# Tuning a nanobody against a bacterial toxin PIN domain

Target, the toxin PIN domain: MKYLLDTNICIYFLNQNEKIVNKINKTSAADLAVSIISLAELQFGAFNSQKIKNNSKKITAFQEALEIITLTPAITEKYASIKAELHKTGQPVDDFDLLIGATAIVYDLILVTNNQQHFARMKEVQLENWLE

Starting nanobody (VHH): EVQLVESGGGLVQPGGSLRLSCAASGFTVLATTMAWFRQAPGKEREFVAESLPLGGTNYGASVVGRFTMSRDDSKNTVYLQMNSLRAEDTAVYYCAAERGIWNEDDYTYWGQGTLVTVSS

Predicted starting complex, target first:
């Protein structure tokens, strides 16, 4: 595994964004991972849609094709450490972003995102933007 | 411009096999829900098979175990391998593609169809 795809990148792929689709097509599936947090967000999108069954099928197929990284005590400890540091400096970050970033750090993965400012406060995370 | 072009239809005897192809242009099949539908004369269009983004396949009850849908991403093409064909499989077979995620519309793009005739 080399890359952790954030939720928005997964959505760009499923919406046939040319740059994201081409990049994923040229990358081995063994090198791609998605956090359980991003899976939860994708599942929410399906349940919040007008075609729940149809969109849920797409998310299930997506989930089965890629490595899903679940939360571990190492990830939650990293999340808590970073969250406490950011709280002390008045720089809060959304909990889901913190958990996704902590997952990338613990697994030594490059986080693929188009929201680099969301993760810039997490100094340990390596970022790439496949839309640029 | 999106185009779907089916091929591989023809006349086959019961118990025989055919392989249908659907060449796609204007989008990438890897990220797209692709499907086969069929329509026999005087009947409503019937779902046959679908391929979901990155893989995963589902089949209609009348064809499960006999038909296999597959994908060649390098050729941007999907296939339908039809085995153990029966007279009731006689139909025009259509390739279809669905717009992205969260969209309200079902299959937006359709091919012209390819005729499969299963007859002695």
């Amino acid at each position: 595994m080399k890359y952790l795809l954030d939720t928005n990148i997964c959505i760009y792929f499923l919406n046939q964004n040319e740059k994201i689709v081409n990049k994923i097509n040229k990358t081995s599936a063994a090198d791609l991972a998605v956090s359980i947090i991003s899976l939860a967000e994708l599942q929410f999108g399906a349940f919040n849609s007008q075609k729940i069954k149809n969109n849920s099928k797409k998310i299930t197929a997506f989930q089965e094709a890629l490595e899903i990284i679940t939360l571990t005590p190492a990830i939650t400890e990293k999340y808590a450490s970073i969250k406490a540091e950011l709280h002390k400096t008045g720089q809060p970050v959304d909990d889901f972003d913190l958990l996704i970033g902590a997952t990338a750090i613990v697994y030594d993965l490059i986080l693929v995102t188009n929201n680099q400012q969301h993760f810039a406060r997490m100094k340990e995370v390596q970022l790439e933007n496949w839309l640029e | 411009e999106v185009q779907l072009v089916e091929s591989g239809g023809g006349l086959v005897q019961p118990g025989g096999s055919l392989r249908l192809s659907c060449a796609a242009s204007g989008f990438t099949v890897l990220a797209t829900t692709m499907a086969w539908f069929r329509q026999a004369p005087g009947k409503e269009r019937e779902f046959v098979a679908e391929s979901l983004p990155l893989g995963g396949t589902n089949y209609g009850a009348s064809v499960v175990g006999r038909f296999t849908m597959s994908r060649d991403d390098s050729k941007n093409t999907v296939y339908l391998q039809m085995n153990s064909l029966r007279a009731e499989d006689t139909a025009v077979y259509y390739c279809a593609a669905e717009r992205g995620i969260w969209n309200e519309d079902d299959y937006t793009y359709w091919g012209q169809g390819t005729l499969v005739t299963v007859s002695s």

The site is mostly helical. On the target it combines hydrophobic residues (F13, L14, I59, F62) with amides (N15, Q16, N55) and lysines (K51, K57, K58), and all three binder CDRs reach it. Numbering is sequential along each chain, rather than by an antibody scheme. All structures and binding effects here are computed and would need confirming by experiment.

## 1. P53L

Binder P53, in CDR2, rests against target L14. The leucine variant is predicted to have much lower affinity. The model cannot place it reliably, perhaps because proline's rigid ring holds CDR2 in shape.

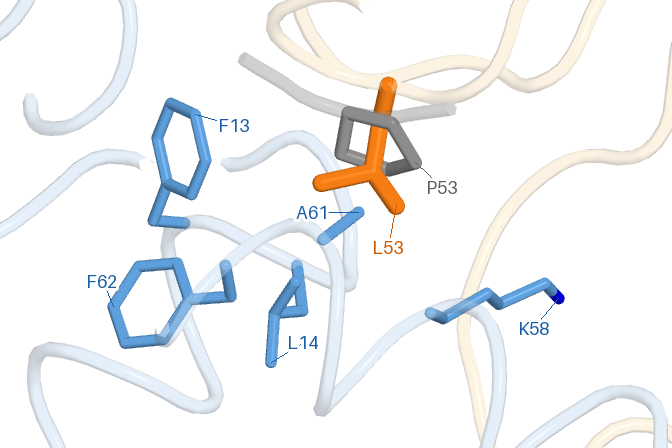
P53L near target L14, K58 and F62, with the old side chain gray, the new one orange and target residues blue. Each close-up shows one of several predicted models, with close polar atoms joined by dashes; the text goes by what most predictions agree on, which may be fewer bonds.

## 2. L30P

Binder L30, in CDR1, lies against target F13 and N25. The prediction for L30P is that binding is sharply down. No dependable complex emerges. Proline has less reach and restricts the backbone, and either could unseat the loop.

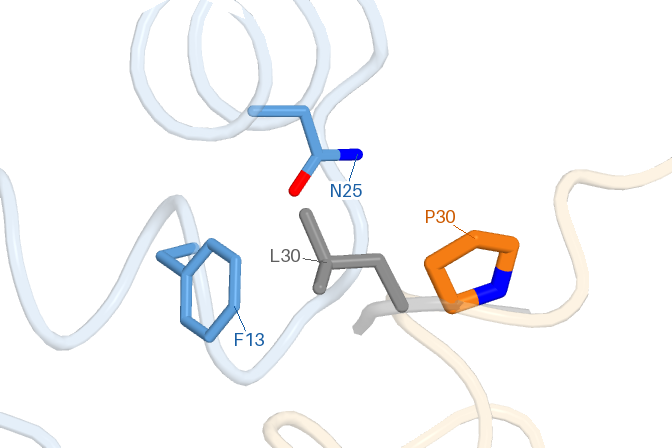
L30P beside target F13 and N25.

## 3. L30I

Here the leucine touching target F13 and N25 becomes its isomer. By the model's reckoning, L30I binds about as well as the best design so far, and leucine stays. Isoleucine keeps N25 but misses F13, while binder A31 loses its packing against target Q16. Similar size and hydrophobicity seem to be enough here.

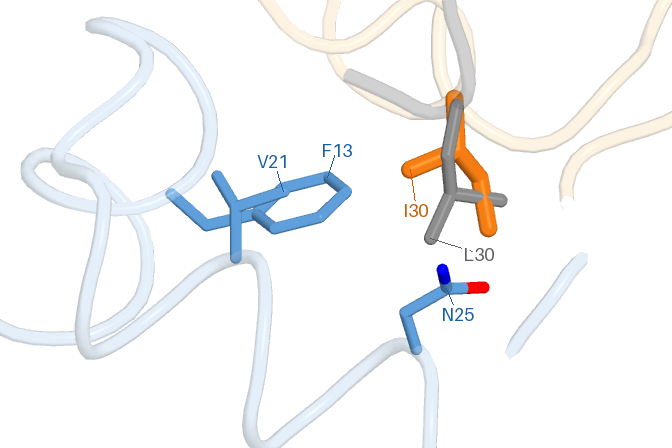
L30I with target F13, V21 and N25.

## 4. I101D

In CDR3, binder I101 contacts target L14, K58 and I59, and its backbone hydrogen-bonds to N15. Aspartate is predicted to hurt binding. Its placement on the target is uncertain. Despite the nearby lysine, a carboxylate is probably a poor substitute among these greasy side chains.

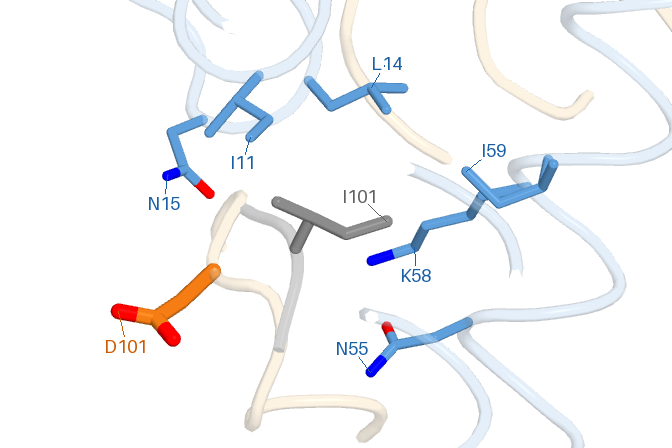
I101D among target L14, N15, K58 and I59.

## 5. A31K

Binder A31 nestles against target F13, Q16 and V21. Give the binder A31K, and it is expected to bind far worse. The model finds no convincing fit, suggesting that a long, charged side chain is hard to accommodate where a methyl group sat.

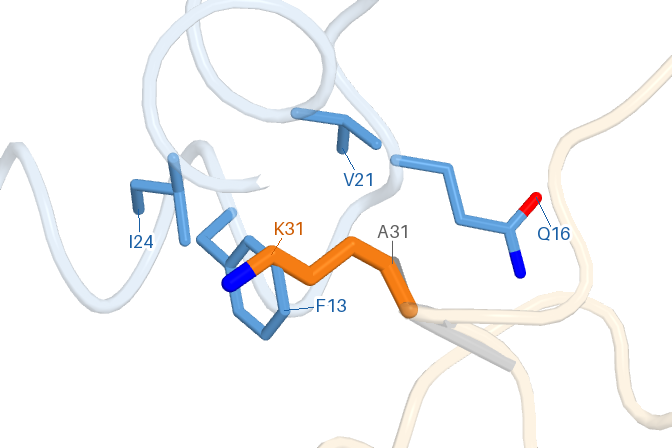
A31K laid onto the earlier design's pose, near target F13, Q16 and V21.

## 6. L30F

This mutation puts an aromatic ring in place of the binder leucine next to target F13 and N25. The predicted effect on binding is negative. Phenylalanine keeps both partners and adds I24, and binder E104 gains a hydrogen bond to the backbone of target K51. Binder A31 comes off target Q16, but that also happens with the neutral L30I. The contacts don't explain the drop, though the ring may fit awkwardly.

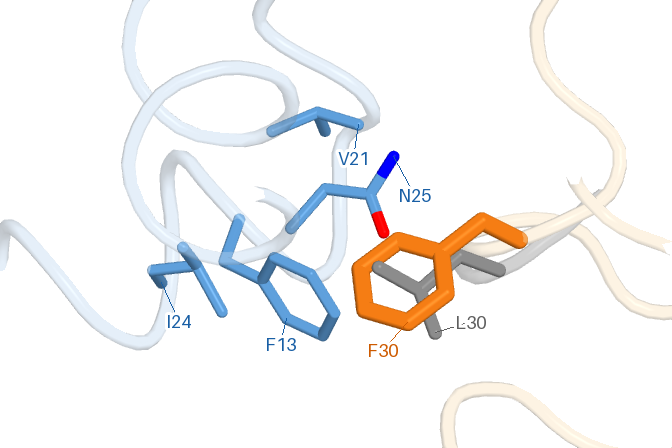
L30F with target F13, V21, I24 and N25.

## 7. R99P

Binder R99, in CDR3, only grazes target Q16. R99P is predicted to enhance affinity and becomes the best design so far.

Proline makes just as little contact, but other residues adjust. The backbones of binder T28 and A31 now hydrogen-bond to target Q16, while A31 stops packing against Q16 and V21. Target N54 switches its hydrogen bond from binder E98 to D106. Proline may stiffen CDR3 in a useful shape, and removing a positive charge may also help near the target's lysines.

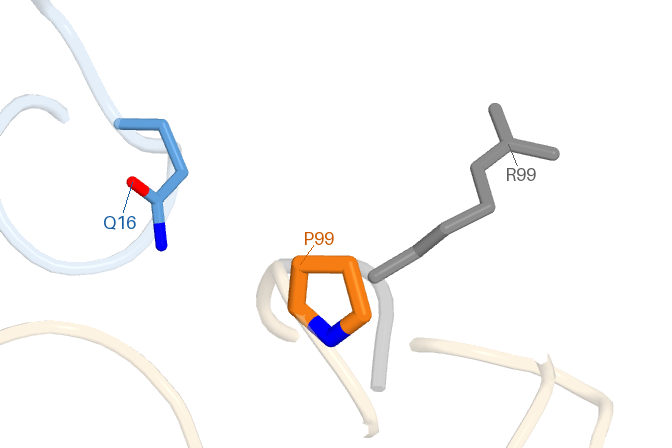
R99P beside target Q16.

## 8. L30Y

With R99P carried forward, binder L30, still against target F13 and N25, becomes tyrosine. The model's call is that binding is far down. It offers no trustworthy arrangement of the pair. Together with L30F, this suggests that aromatic bulk is unwelcome, and the hydroxyl may compound the problem.

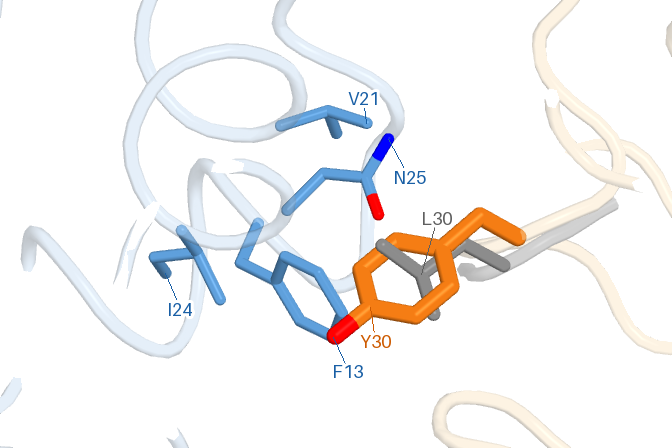
L30Y near target F13, V21, I24 and N25.

## 9. I101L

Binder I101 now sits against target L14, N55 and K58, with its backbone bonded to N15. As modelled, I101L is a weaker binder than the best design so far. Leucine keeps L14, K58 and the backbone bond but loses N55. Since both aspartate and leucine fall short, isoleucine's branched shape probably matters along with its hydrophobicity.

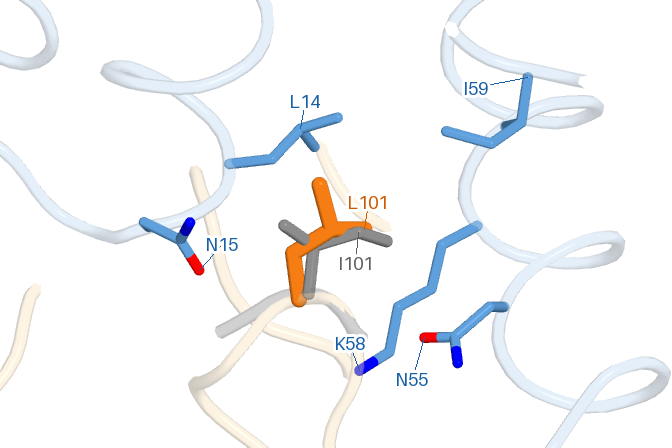
I101L among target L14, N15, N55 and K58.

## 10. E104Y

Binder E104, in CDR3, now just leans on target Q50. In the prediction, E104Y helps binding, so it joins R99P in the best design so far.

Tyrosine lies against target K51, N55 and K58, hydrogen-bonds to N55 and makes a backbone hydrogen bond with K51. Binder D106 gives up its bond to target N54. Lysines have long hydrocarbon stems, and covering them with a ring plausibly gains more than glutamate's charge did.

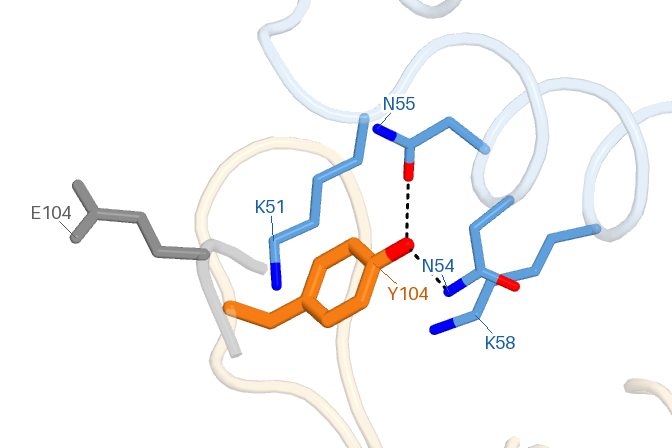
E104Y with target K51, N55 and K58, the old binder laid onto the new pose.

## 11. W102S

Binder W102 reaches target I11, L42, G45, A46, N55 and I59, and its backbone hydrogen-bonds to N55. With serine there, the binder is expected to hold the target much less well. The model no longer settles on a complex. Tryptophan looks like an anchor, filling a largely hydrophobic pocket that serine would leave mostly empty.

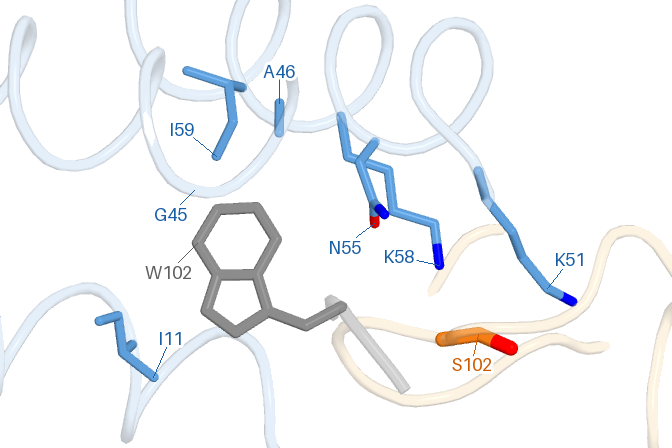
W102S laid onto the earlier design's pose, near target I11, G45, A46 and I59.

## 12. Y104Q

Binder Y104, which covers target K51, N55 and K58, becomes glutamine. The computed effect on binding is negative. Glutamine merely brushes K51. Like the original glutamate, it can form hydrogen bonds but lacks the flat ring that seems to suit this patch.

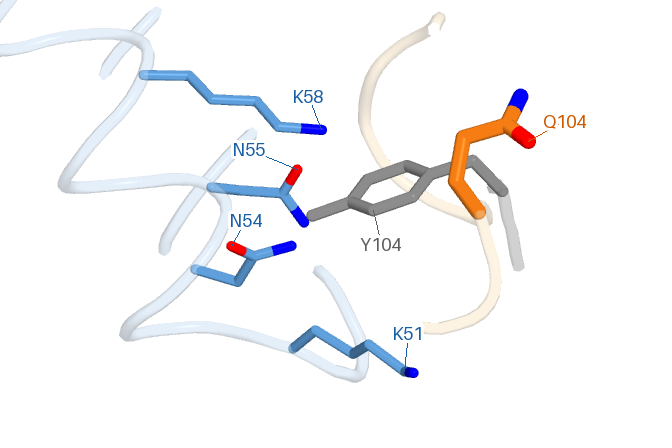
Y104Q near target K51, N55 and K58.

## 13. T32D

Binder T32, in CDR1, hydrogen-bonds to target Q16. T32D is predicted to lower affinity greatly. Aspartate hardly reaches Q16, binder A31 loses its backbone bond to that residue, and binder Y104 stops packing against target N55. Threonine's small, neutral side chain may support a local geometry that a carboxylate disturbs.

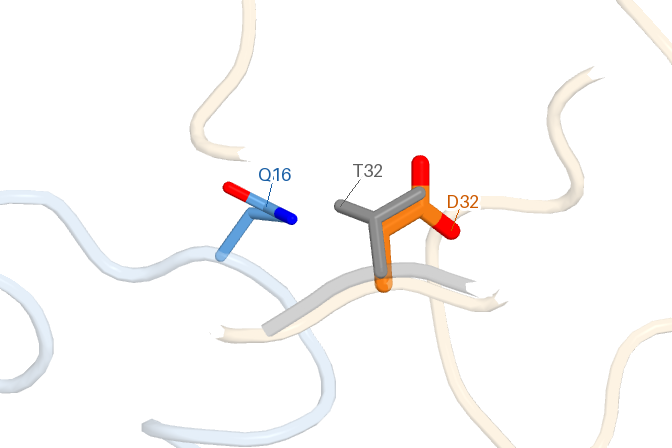
T32D beside target Q16.

## 14. E98Y

Binder E98, in CDR3, holds target K58 through a salt bridge and a backbone hydrogen bond. For E98Y, predicted binding is steeply down. The variant cannot be positioned with any certainty. Tyrosine cannot make the salt bridge and may crowd its neighbors, so a nearby lysine alone does not seem to justify a ring.

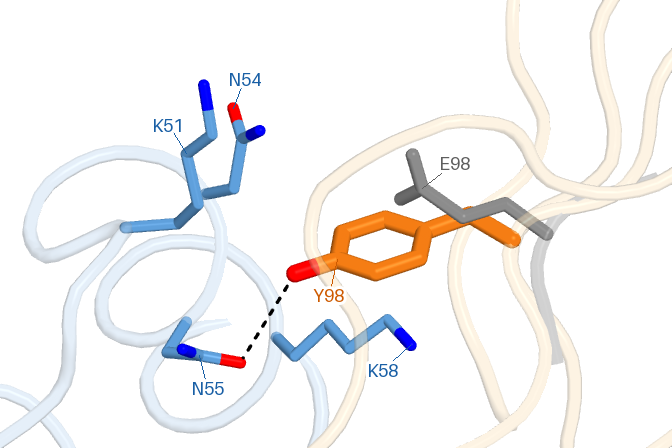
E98Y near target K51, N54, N55 and K58.

## 15. L30E

Glutamate replaces the binder leucine that touches target F13 and N25. The model rates L30E a far weaker binder than the best design so far. No reliable binding mode appears. A charge beside F13 is probably costly, which fits isoleucine being the only tolerated replacement tried here.

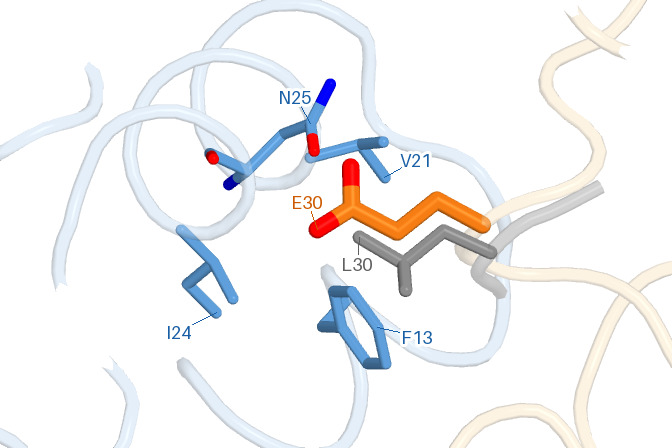
L30E laid onto the earlier design's pose, near target F13, I24 and N25.

## 16. Y104F

Binder Y104 lies across target K51, N55 and K58 and hydrogen-bonds to N55; this mutation removes only its hydroxyl. Y104F is predicted to hurt binding. Phenylalanine retains just a faint contact with K51. The hydroxyl apparently holds the ring in place, and with the glutamate and glutamine results, this suggests that both features are needed.

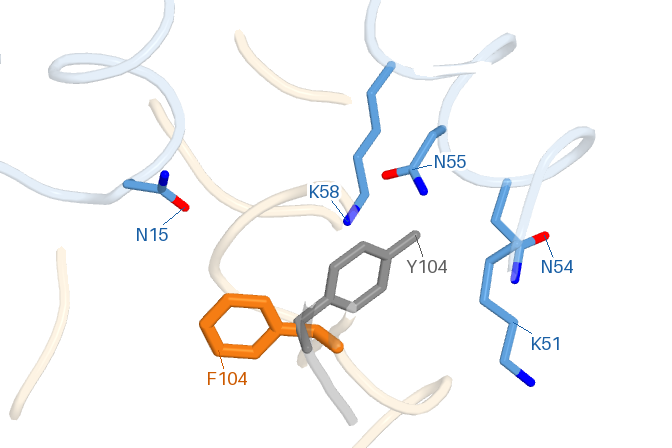
Y104F near target K51, N55 and K58.

## 17. G56L

Binder G56, in CDR2, makes no lasting contact with the target. Given G56L, the binder is expected to bind better, and the mutation is kept. Leucine settles against target A61, which binder L52 also touches, probably extending the hydrophobic contact along that helix.

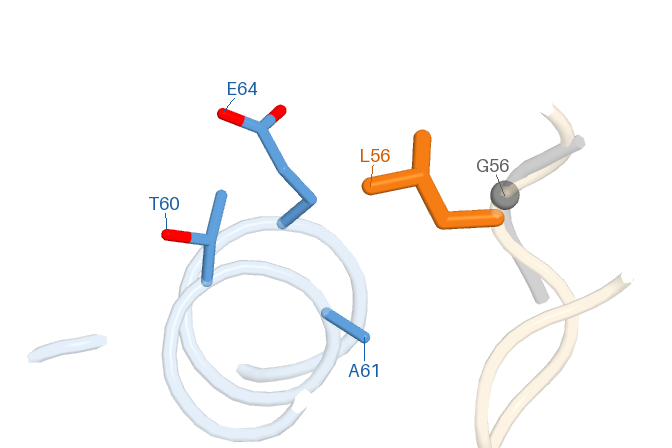
G56L beside target T60, A61 and E64.

## What this target wants from a binder

The best design overall is G56L/R99P/E104Y. It is predicted to bind far better than the start, and the model is confident about its interface.

Final sequence: EVQLVESGGGLVQPGGSLRLSCAASGFTVLATTMAWFRQAPGKEREFVAESLPLGLTNYGASVVGRFTMSRDDSKNTVYLQMNSLRAEDTAVYYCAAEPGIWNYDDYTYWGQGTLVTVSS

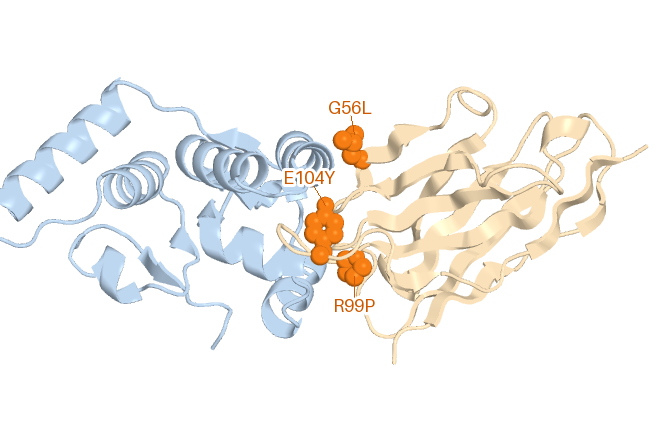
The final complex, with the target pale blue, the binder pale orange and the side chains that differ from the start as orange spheres.

In binder CDR3, the predictions favor tryptophan at 102 for the hydrophobic pocket, isoleucine at 101 against target L14, and glutamate at 98 paired with target K58. They also favor proline at 99, perhaps for loop shape, and tyrosine at 104, with both its ring and its hydroxyl.

In CDR1, they favor leucine or isoleucine at 30, a small residue at 31 and threonine at 32 facing target Q16. In CDR2, they favor proline at 53 and leucine at 56. Binder L52 and L54 add hydrophobic contacts, and binder E50 and D106 form salt bridges with target K57 and K51, but no trial tests those positions.

The predictions argue against charges at binder positions 30, 31, 32 and 101, aromatic rings at 30 and 98, proline at 30, and shrinking W102. Even conservative swaps such as I101L and Y104F are expected to cost affinity.